# Minibinder design against a ketosteroid isomerase-like protein

The target is a ketosteroid isomerase-like protein from Pseudomonadota, and the sequence shown may be one domain of it. Its site combines helices, strands and loops into a largely hydrophobic surface with some polar and charged side chains.

Target sequence: MSITDPEQRVWLTEGGIELDAEQSPWHRRSTPNEEEIAMPALDEAFDEFMKRRESVSLDYINGNSATLIGISTAHDPATFFPPSGDLIEGAVAVNASNEKGAILFREGSTGGFEVLQSWSEGNLGFWTGLQRAKIRMAGQDREVPMSLRVTEVFRREEGEWKLVHRHADILKSSP

Starting minibinder, 71 residues: MGLRFDYRKDFTDEEKELARRLAEEGSEEMKEGDIEVVSEDGVSVLMYVEDDEVYVHVQYKEDMDLVLSLL

A model of the two together, with the target as the first chain:
Amino acid sequence: MSITDPEQRVWLTEGGIELDAEQSPWHRRSTPNEEEIAMPALDEAFDEFMKRRESVSLDYINGNSATLIGISTAHDPATFFPPSGDLIEGAVAVNASNEKGAILFREGSTGGFEVLQSWSEGNLGFWTGLQRAKIRMAGQDREVPMSLRVTEVFRREEGEWKLVHRHADILKSSP
Amino acid sequence: MGLRFDYRKDFTDEEKELARRLAEEGSEEMKEGDIEVVSEDGVSVLMYVEDDEVYVHVQYKEDMDLVLSLL
Repeated sequence: MSITDPEQRVWLTEGGIELDAEQSPWHRRSTPNEEEIAMPALDEAFDEFMKRRESVSLDYINGNSATLIGISTAHDPATFFPPSGDLIEGAVAVNASNEKGAILFREGSTGGFEVLQSWSEGNLGFWTGLQRAKIRMAGQDREVPMSLRVTEVFRREEGEWKLVHRHADILKSSP
Repeated sequence: MGLRFDYRKDFTDEEKELARRLAEEGSEEMKEGDIEVVSEDGVSVLMYVEDDEVYVHVQYKEDMDLVLSLL
């Protein structure tokens, strides 16, 4: 494909890449470098991920931590400020803590997010809001209501959003 | 509002008395839908208001801290 302007001709392949002789699907428009072509940052929009994050929280309070571990960073730094007032520091320690939750929480728990704010830019995203749940736990007959003020920060790692910080605190007044 | 306690079966009379005091003091300003956790001397009470009653879930502080550490 020929273009009269040499700069515009640089890429016959570019974002809309074609298939001819020098034609890998990654040639066209401007001269992309391989890092830009990898585009791992575009695989899942943060808004879509937030819906999955909510589903992951439901898995967790129903005794399944596998999906939470799957969206949690394996790389330092990572931090967790639970409602207990503790500090859990380090990806290994945070993931180990979350595995304990799966042992304690039982099927039948319900809950969800009320997102008050969320934002993403590049490889960083966050949400702040409320998480309301009714939690069934091992060894208890009654579910316990739990309303939390939550802020979570995510870093995109190799094209996937990963949880790197959670801060949760009890919401004392729950209209 | 009345208080409705759910104690661990193995609590001593002293632990139950402490829980009652924590709940009486902690619930004074609570209103429908409120949730509060108060701890002292190894005892924790989680209180919530539902249908004009205060429900009081009573645990050892260590066990309550474990639950709260996982959320």

All structures and outcomes here are computed predictions for the interface, not measurements.

The starting binder meets the target through its strands, second helix and C-terminal tail. Each candidate makes one or more swaps in the parent sequence, the best design up to that point. Swapped residues always belong to the binder.

1. D34E+Y55V changes two strand residues: D34 grazes target K172, S173 and S174, and Y55 grazes target R142. Predicted engagement of the target wanes, and the parent sequence stays. The candidate cannot be placed reliably on the target, so there are no contacts to interpret, and this result alone does not separate the swaps.

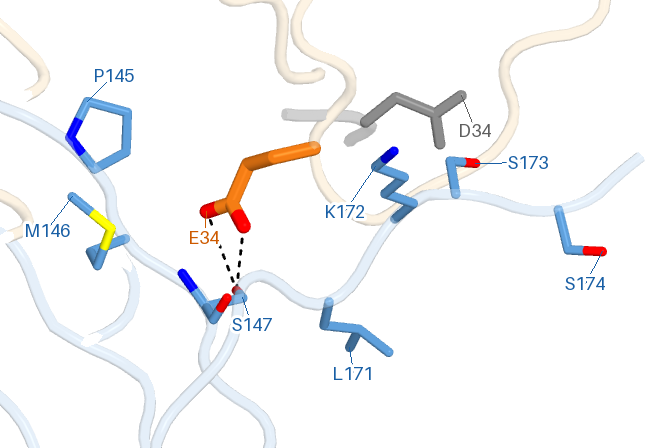
D34E near target P145, M146 and K172 to S174, with the old side chain gray, the new one orange and target residues blue. The close-ups each come from a single predicted structure, whose polar contacts are dashed; the text follows the consensus of the predictions, so the two can differ.

2. D34E alone lengthens the acidic side chain that brushes target K172, S173 and S174. The binder bearing it is predicted to engage less tightly than the parent sequence and is set aside. E34 makes a backbone hydrogen bond to target S173, and contacts form elsewhere, while binder L46 leaves target V144. These changes do not clearly explain the decline.

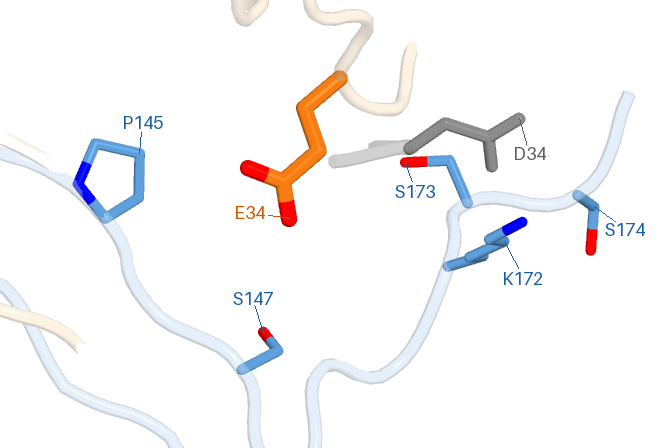
D34E beside target P145, S147, K172, S173 and S174.

3. D34E+Y55F pairs the same swap near target K172 to S174 with removal of the hydroxyl from Y55, which lightly touches target R142. Modelled binding is far worse, and neither swap is kept. No dependable pose emerges. The drop exceeds that for D34E alone, but valine also lacks the hydroxyl and does less harm, so that loss is not a sufficient explanation.

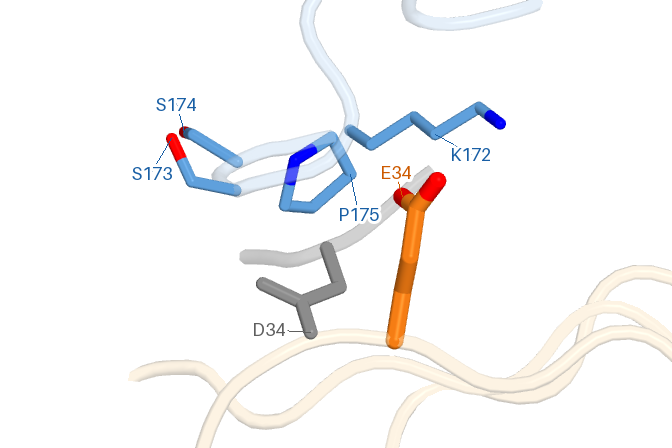
D34E with target K172, S173, S174 and P175.

4. V67I enlarges a second-helix residue that rests against target L104 and M137. Predicted engagement persists essentially unchanged, and the parent sequence keeps valine. I67 holds target M137 but not L104, and binder L70 loses target K100. The extra carbon appears to fit without adding useful packing.

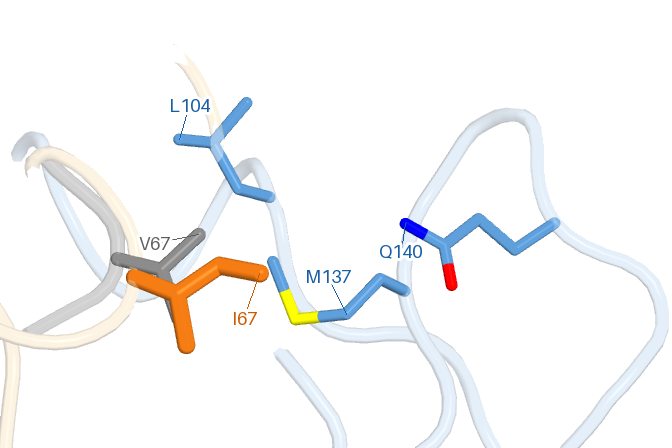
V67I among target L104, M137 and Q140.

5. L46Q puts a polar amide in the third strand, where leucine lies against target V144. This binder is expected to engage far less tightly than the parent sequence and is dropped. Its position on the target is uncertain. Glutamine probably suits this nonpolar patch poorly, since burying an amide without hydrogen-bond partners is costly.

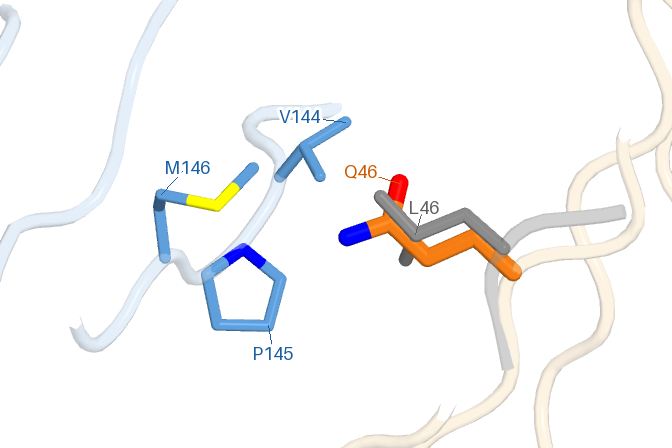
L46Q, laid onto the parent's pose, near target V144, P145 and M146.

6. G33S adds a small side chain at a second-strand position with no steady target contact. Computed binding is about the same, and the swap is not adopted. S33 just reaches target K172 and S173, and binder E32 gains a backbone hydrogen bond to that serine. These peripheral contacts seem to add little.

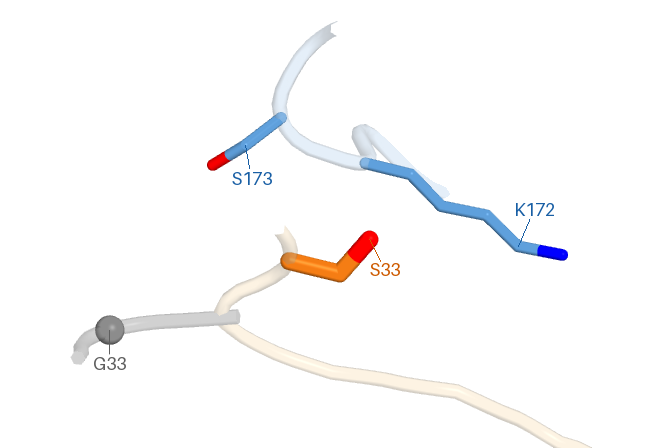
G33S near target K172 and S173, with the old binder laid onto the new pose.

7. L68D+L70R replaces two leucines with charged residues. Binder L68 touches target P83 and S84, with a backbone hydrogen bond to S84; L70 contacts target K100, G101, L104 and F105, with a backbone hydrogen bond to Y60. Predicted engagement weakens, so both leucines stay. In a shifted pose, D68 meets target M146, while R70 lies against target Y60, F80 and N98 and hydrogen-bonds to S97 and N98. The new polar bonds may not repay the lost hydrophobic packing, though neither swap is isolated.

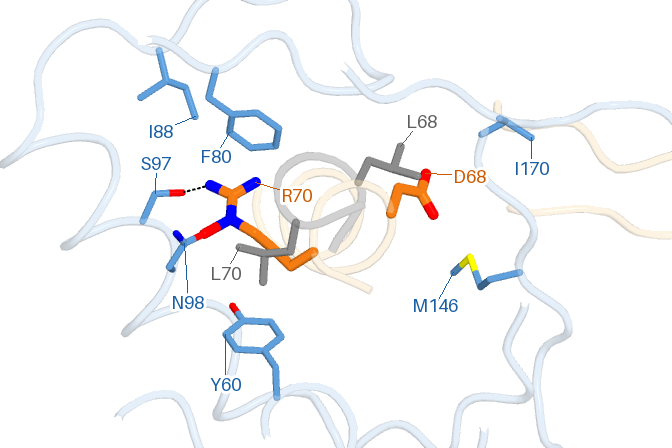
L68D+L70R with target Y60, F80, S97, N98 and M146, the old binder laid onto the new pose.

8. D6N neutralizes a first-strand residue in slight contact with target R142. The candidate is predicted to engage about as tightly as the parent sequence, which is retained. N6 skims target Q140 and D141 instead, suggesting that the charge matters little in this pose.

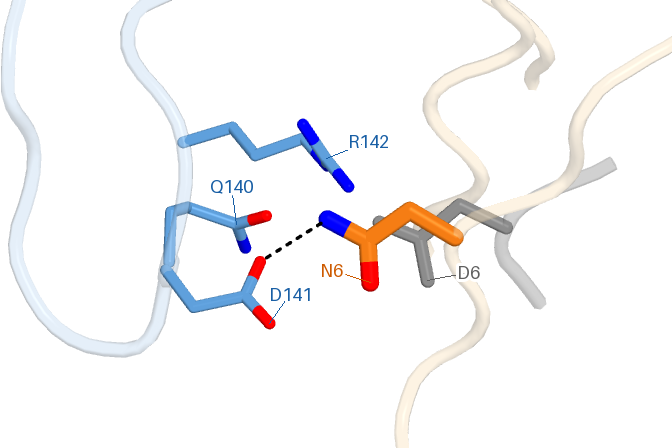
D6N beside target Q140, D141 and R142.

9. K31T shortens and neutralizes a loop residue that has no lasting contact with the target. Modelled binding is worse, and lysine stays. T31 makes no steady contact either, but the pose moves: binder L68 gains target M146 and I170, binder L71 trades target I135 for L148, and binder L46 loses target V144. The effect is presumably indirect, perhaps through the loop's shape.

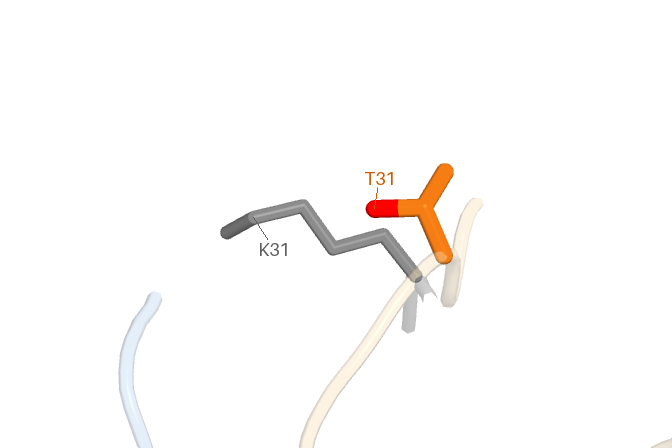
K31T, with the old binder laid onto the new pose and no target residue close enough to draw.

10. I35L moves the branch point of a second-strand side chain. I35 sits against target P145 and M146 and shares a backbone hydrogen bond with target K172. Predicted engagement intensifies, and this candidate becomes the parent sequence. L35 keeps both packing partners but gives up the hydrogen bond. Binder L68 gains target M146 and I170, although other contacts lapse, including the bond from binder H57 to target Q140. Leucine's shape may let strand and helix settle better around target M146.

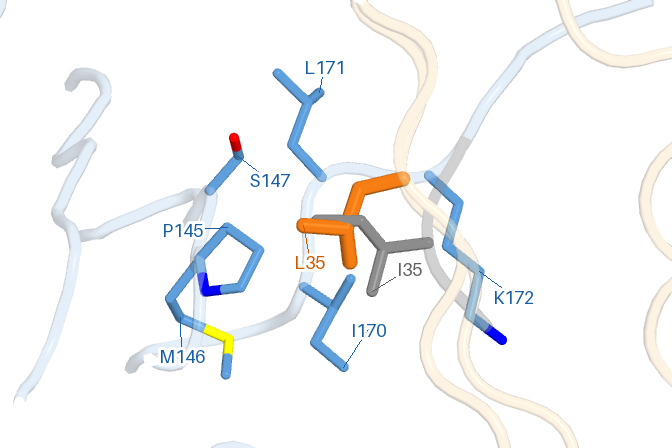
I35L among target P145, M146, I170 and K172.

11. R8K keeps the positive charge at a loop position with no consistent target contact. This binder is expected to engage about as tightly as the parent sequence and is not carried forward. K8 reaches target Q140 and binder Y55 meets target R142, while binder D6 loses its salt bridge to that arginine. Gains and losses may cancel.

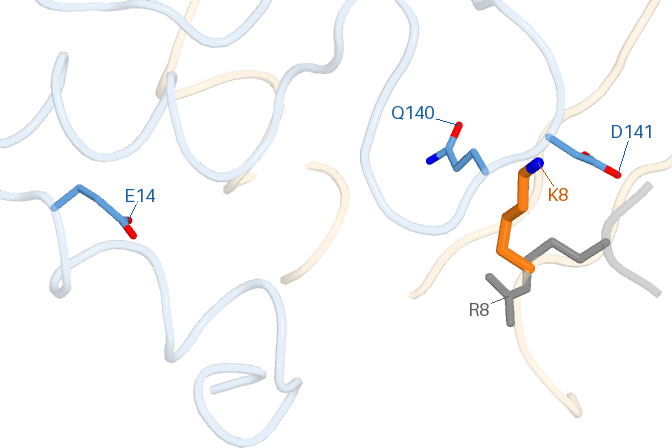
R8K with target E14, Q140 and D141.

12. G33Q+L35V alters the second strand, where G33 has no steady partner and L35 presses on target P145 and M146. Computed binding is far worse, and the parent sequence stands. The model finds no reliable placement. Valine may be too short to replace leucine, or glutamine too bulky where serine is tolerated; the pair leaves this open.

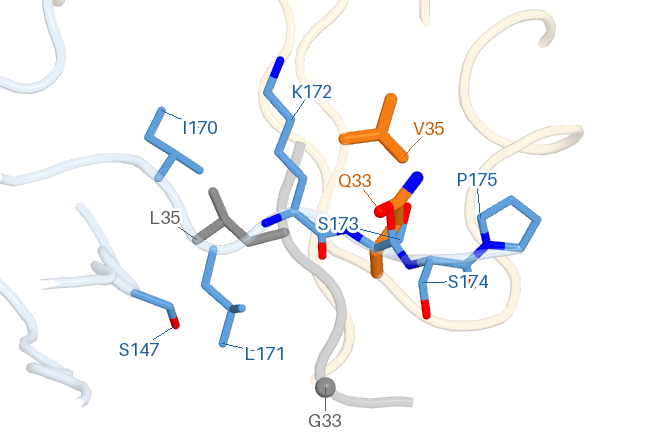
G33Q+L35V, laid onto the parent's pose, near target S147 and I170 to P175.

13. V37I adds a carbon to the second-strand residue that contacts target I170 in the starting design. Predicted engagement falls sharply, so valine remains. No trustworthy pose is available to show why. One possibility is that the fit here leaves no room for a larger side chain.

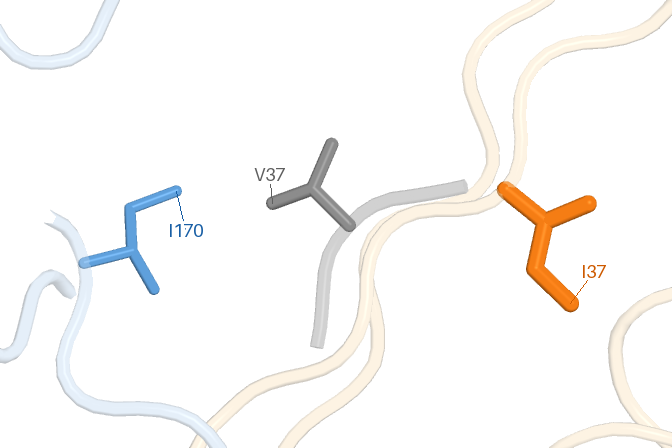
V37I, laid onto the parent's pose, beside target I170.

14. R8S+L68A shrinks two side chains. R8 has no steady target contact, whereas binder L68 touches target P83, S84, M146 and I170 and bonds to the S84 backbone. The binder bearing both is predicted to engage more tightly than the parent sequence and replaces it. The pose shifts, with S8 against target Q140 and A68 retaining only target P83. Binder D34 gains a hydrogen bond to target S173, and binder E36 a salt bridge to target K172. Less bulk may permit better seating, but neither swap can be credited alone.

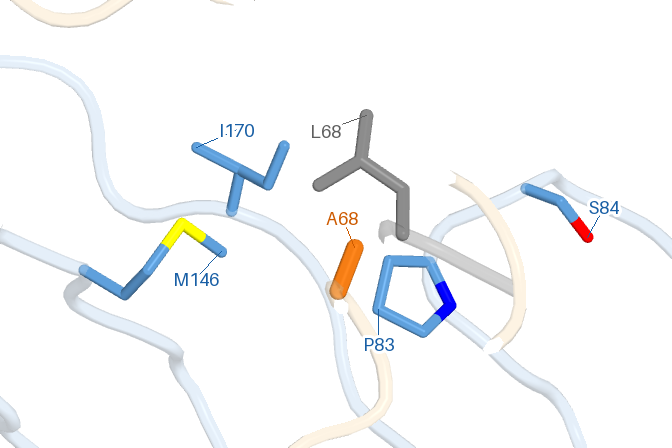
L68A with target P83, S84, M146 and I170.

15. A68I places a larger, branched side chain where alanine touches only target P83. Modelled binding is better, and the candidate becomes the parent sequence, carrying R8S and I35L with it. I68 spans target P83 and M146, and binder Y55 gains a hydrogen bond to target R142, while binder E36 and V37 lose target K172 and I170, respectively. Isoleucine likely fills hydrophobic space that alanine leaves open in this pose.

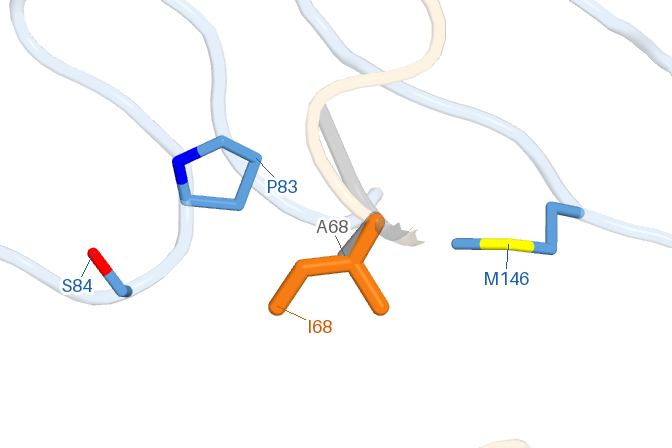
A68I beside target P83, S84 and M146.

16. E62M+L66Y changes the second helix, where E62 grazes target K100 and L66 lies against target K100, G101 and L104. Predicted engagement wanes greatly, and both swaps are discarded. M62 has no steady contact, while Y66 keeps leucine's partners and adds target S97. Binder Y55 loses its bond to target R142, and binder V67 leaves target F105. The ring may displace the helix, or losing the acid near a target lysine may be costly.

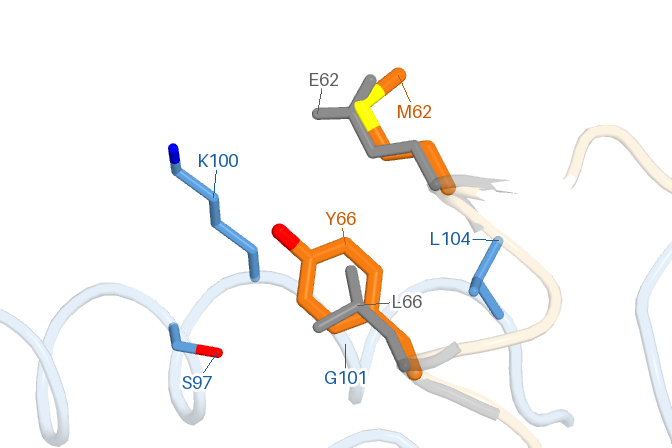
E62M+L66Y along target S97, K100, G101 and L104.

17. V67P introduces proline where valine now contacts target L104, F105 and M137. This binder is expected to engage far less tightly than the parent sequence, which stays. It has no well-defined pose. Since isoleucine is tolerated here earlier, the likely cause is the backbone: proline lacks the amide hydrogen that helical bonding needs.

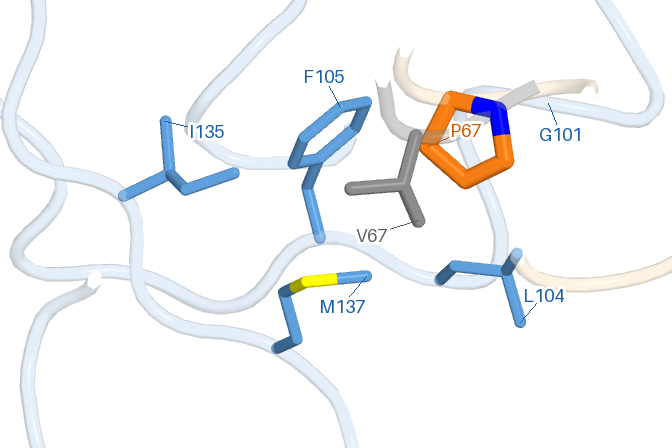
V67P among target G101, L104, F105, I135 and M137.

18. H57E+I68L changes the fourth strand and second helix. H57 nestles among target M137, Q140, R142 and V144 and hydrogen-bonds to Q140; I68 touches target P83 and M146. Computed binding is far worse, and neither swap is kept. In a shifted pose, E57 retains only target V144, while binder L68 keeps isoleucine's partners and restores the backbone bond to target S84. Binder D34 and Y55 lose their hydrogen bonds to the target. Loss of histidine's packing is a plausible cause, but leucine may contribute by reseating the helix.

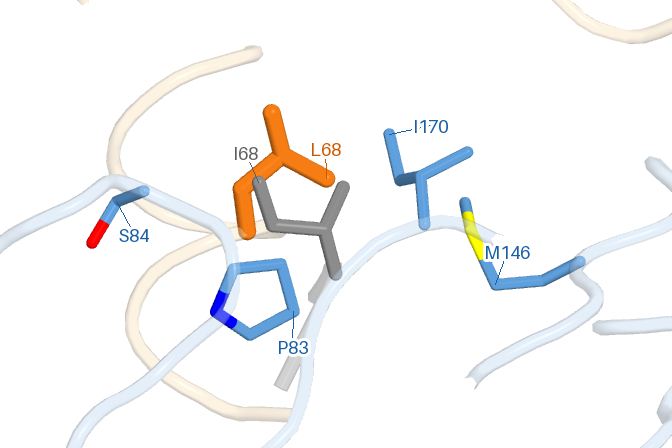
I68L with target P83, S84, M146 and I170.

The best design is candidate 15, which is R8S+I35L+L68I relative to the start. It is predicted to bind far better than the starting design, with a confidently modelled interface.

Final sequence: MGLRFDYSKDFTDEEKELARRLAEEGSEEMKEGDLEVVSEDGVSVLMYVEDDEVYVHVQYKEDMDLVISLL

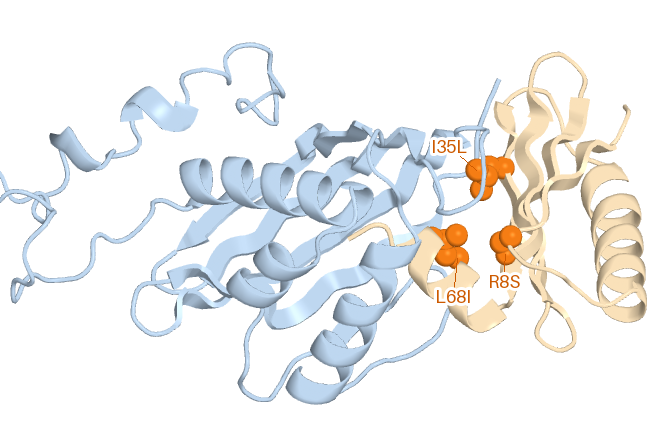
The whole final complex, with the target pale blue, the binder pale orange and the R8S, I35L and L68I side chains as orange spheres.

The predictions favor closely fitted aliphatic side chains around target M146: leucine at binder position 35, which also meets target I170, and isoleucine at binder position 68, which also meets target P83. Binder L66 and V67 cover the target helix around L104, and binder L46 and Y48 rest on target V144 and P145. In the tail, binder L70 lies among target F105, I135, M146 and L148, and binder L71 against target Y60 and F80.

Polar contacts complete the modelled interface and appear worth keeping: binder D34 with target S173, binder H57 with target Q140, and binder E50 and Y55 with target R142. Serine at binder position 8 is compatible, though its own contribution is unknown.

Among single swaps, the predictions disfavor a polar amide at 46, proline at 67, threonine at 31, and even one added carbon at 34 or 37. Charges at 68 and 70, methionine at 62 with tyrosine at 66, glutamine at 33 with valine at 35, and replacements of Y55 or H57 also look best avoided, although that evidence comes only from paired swaps.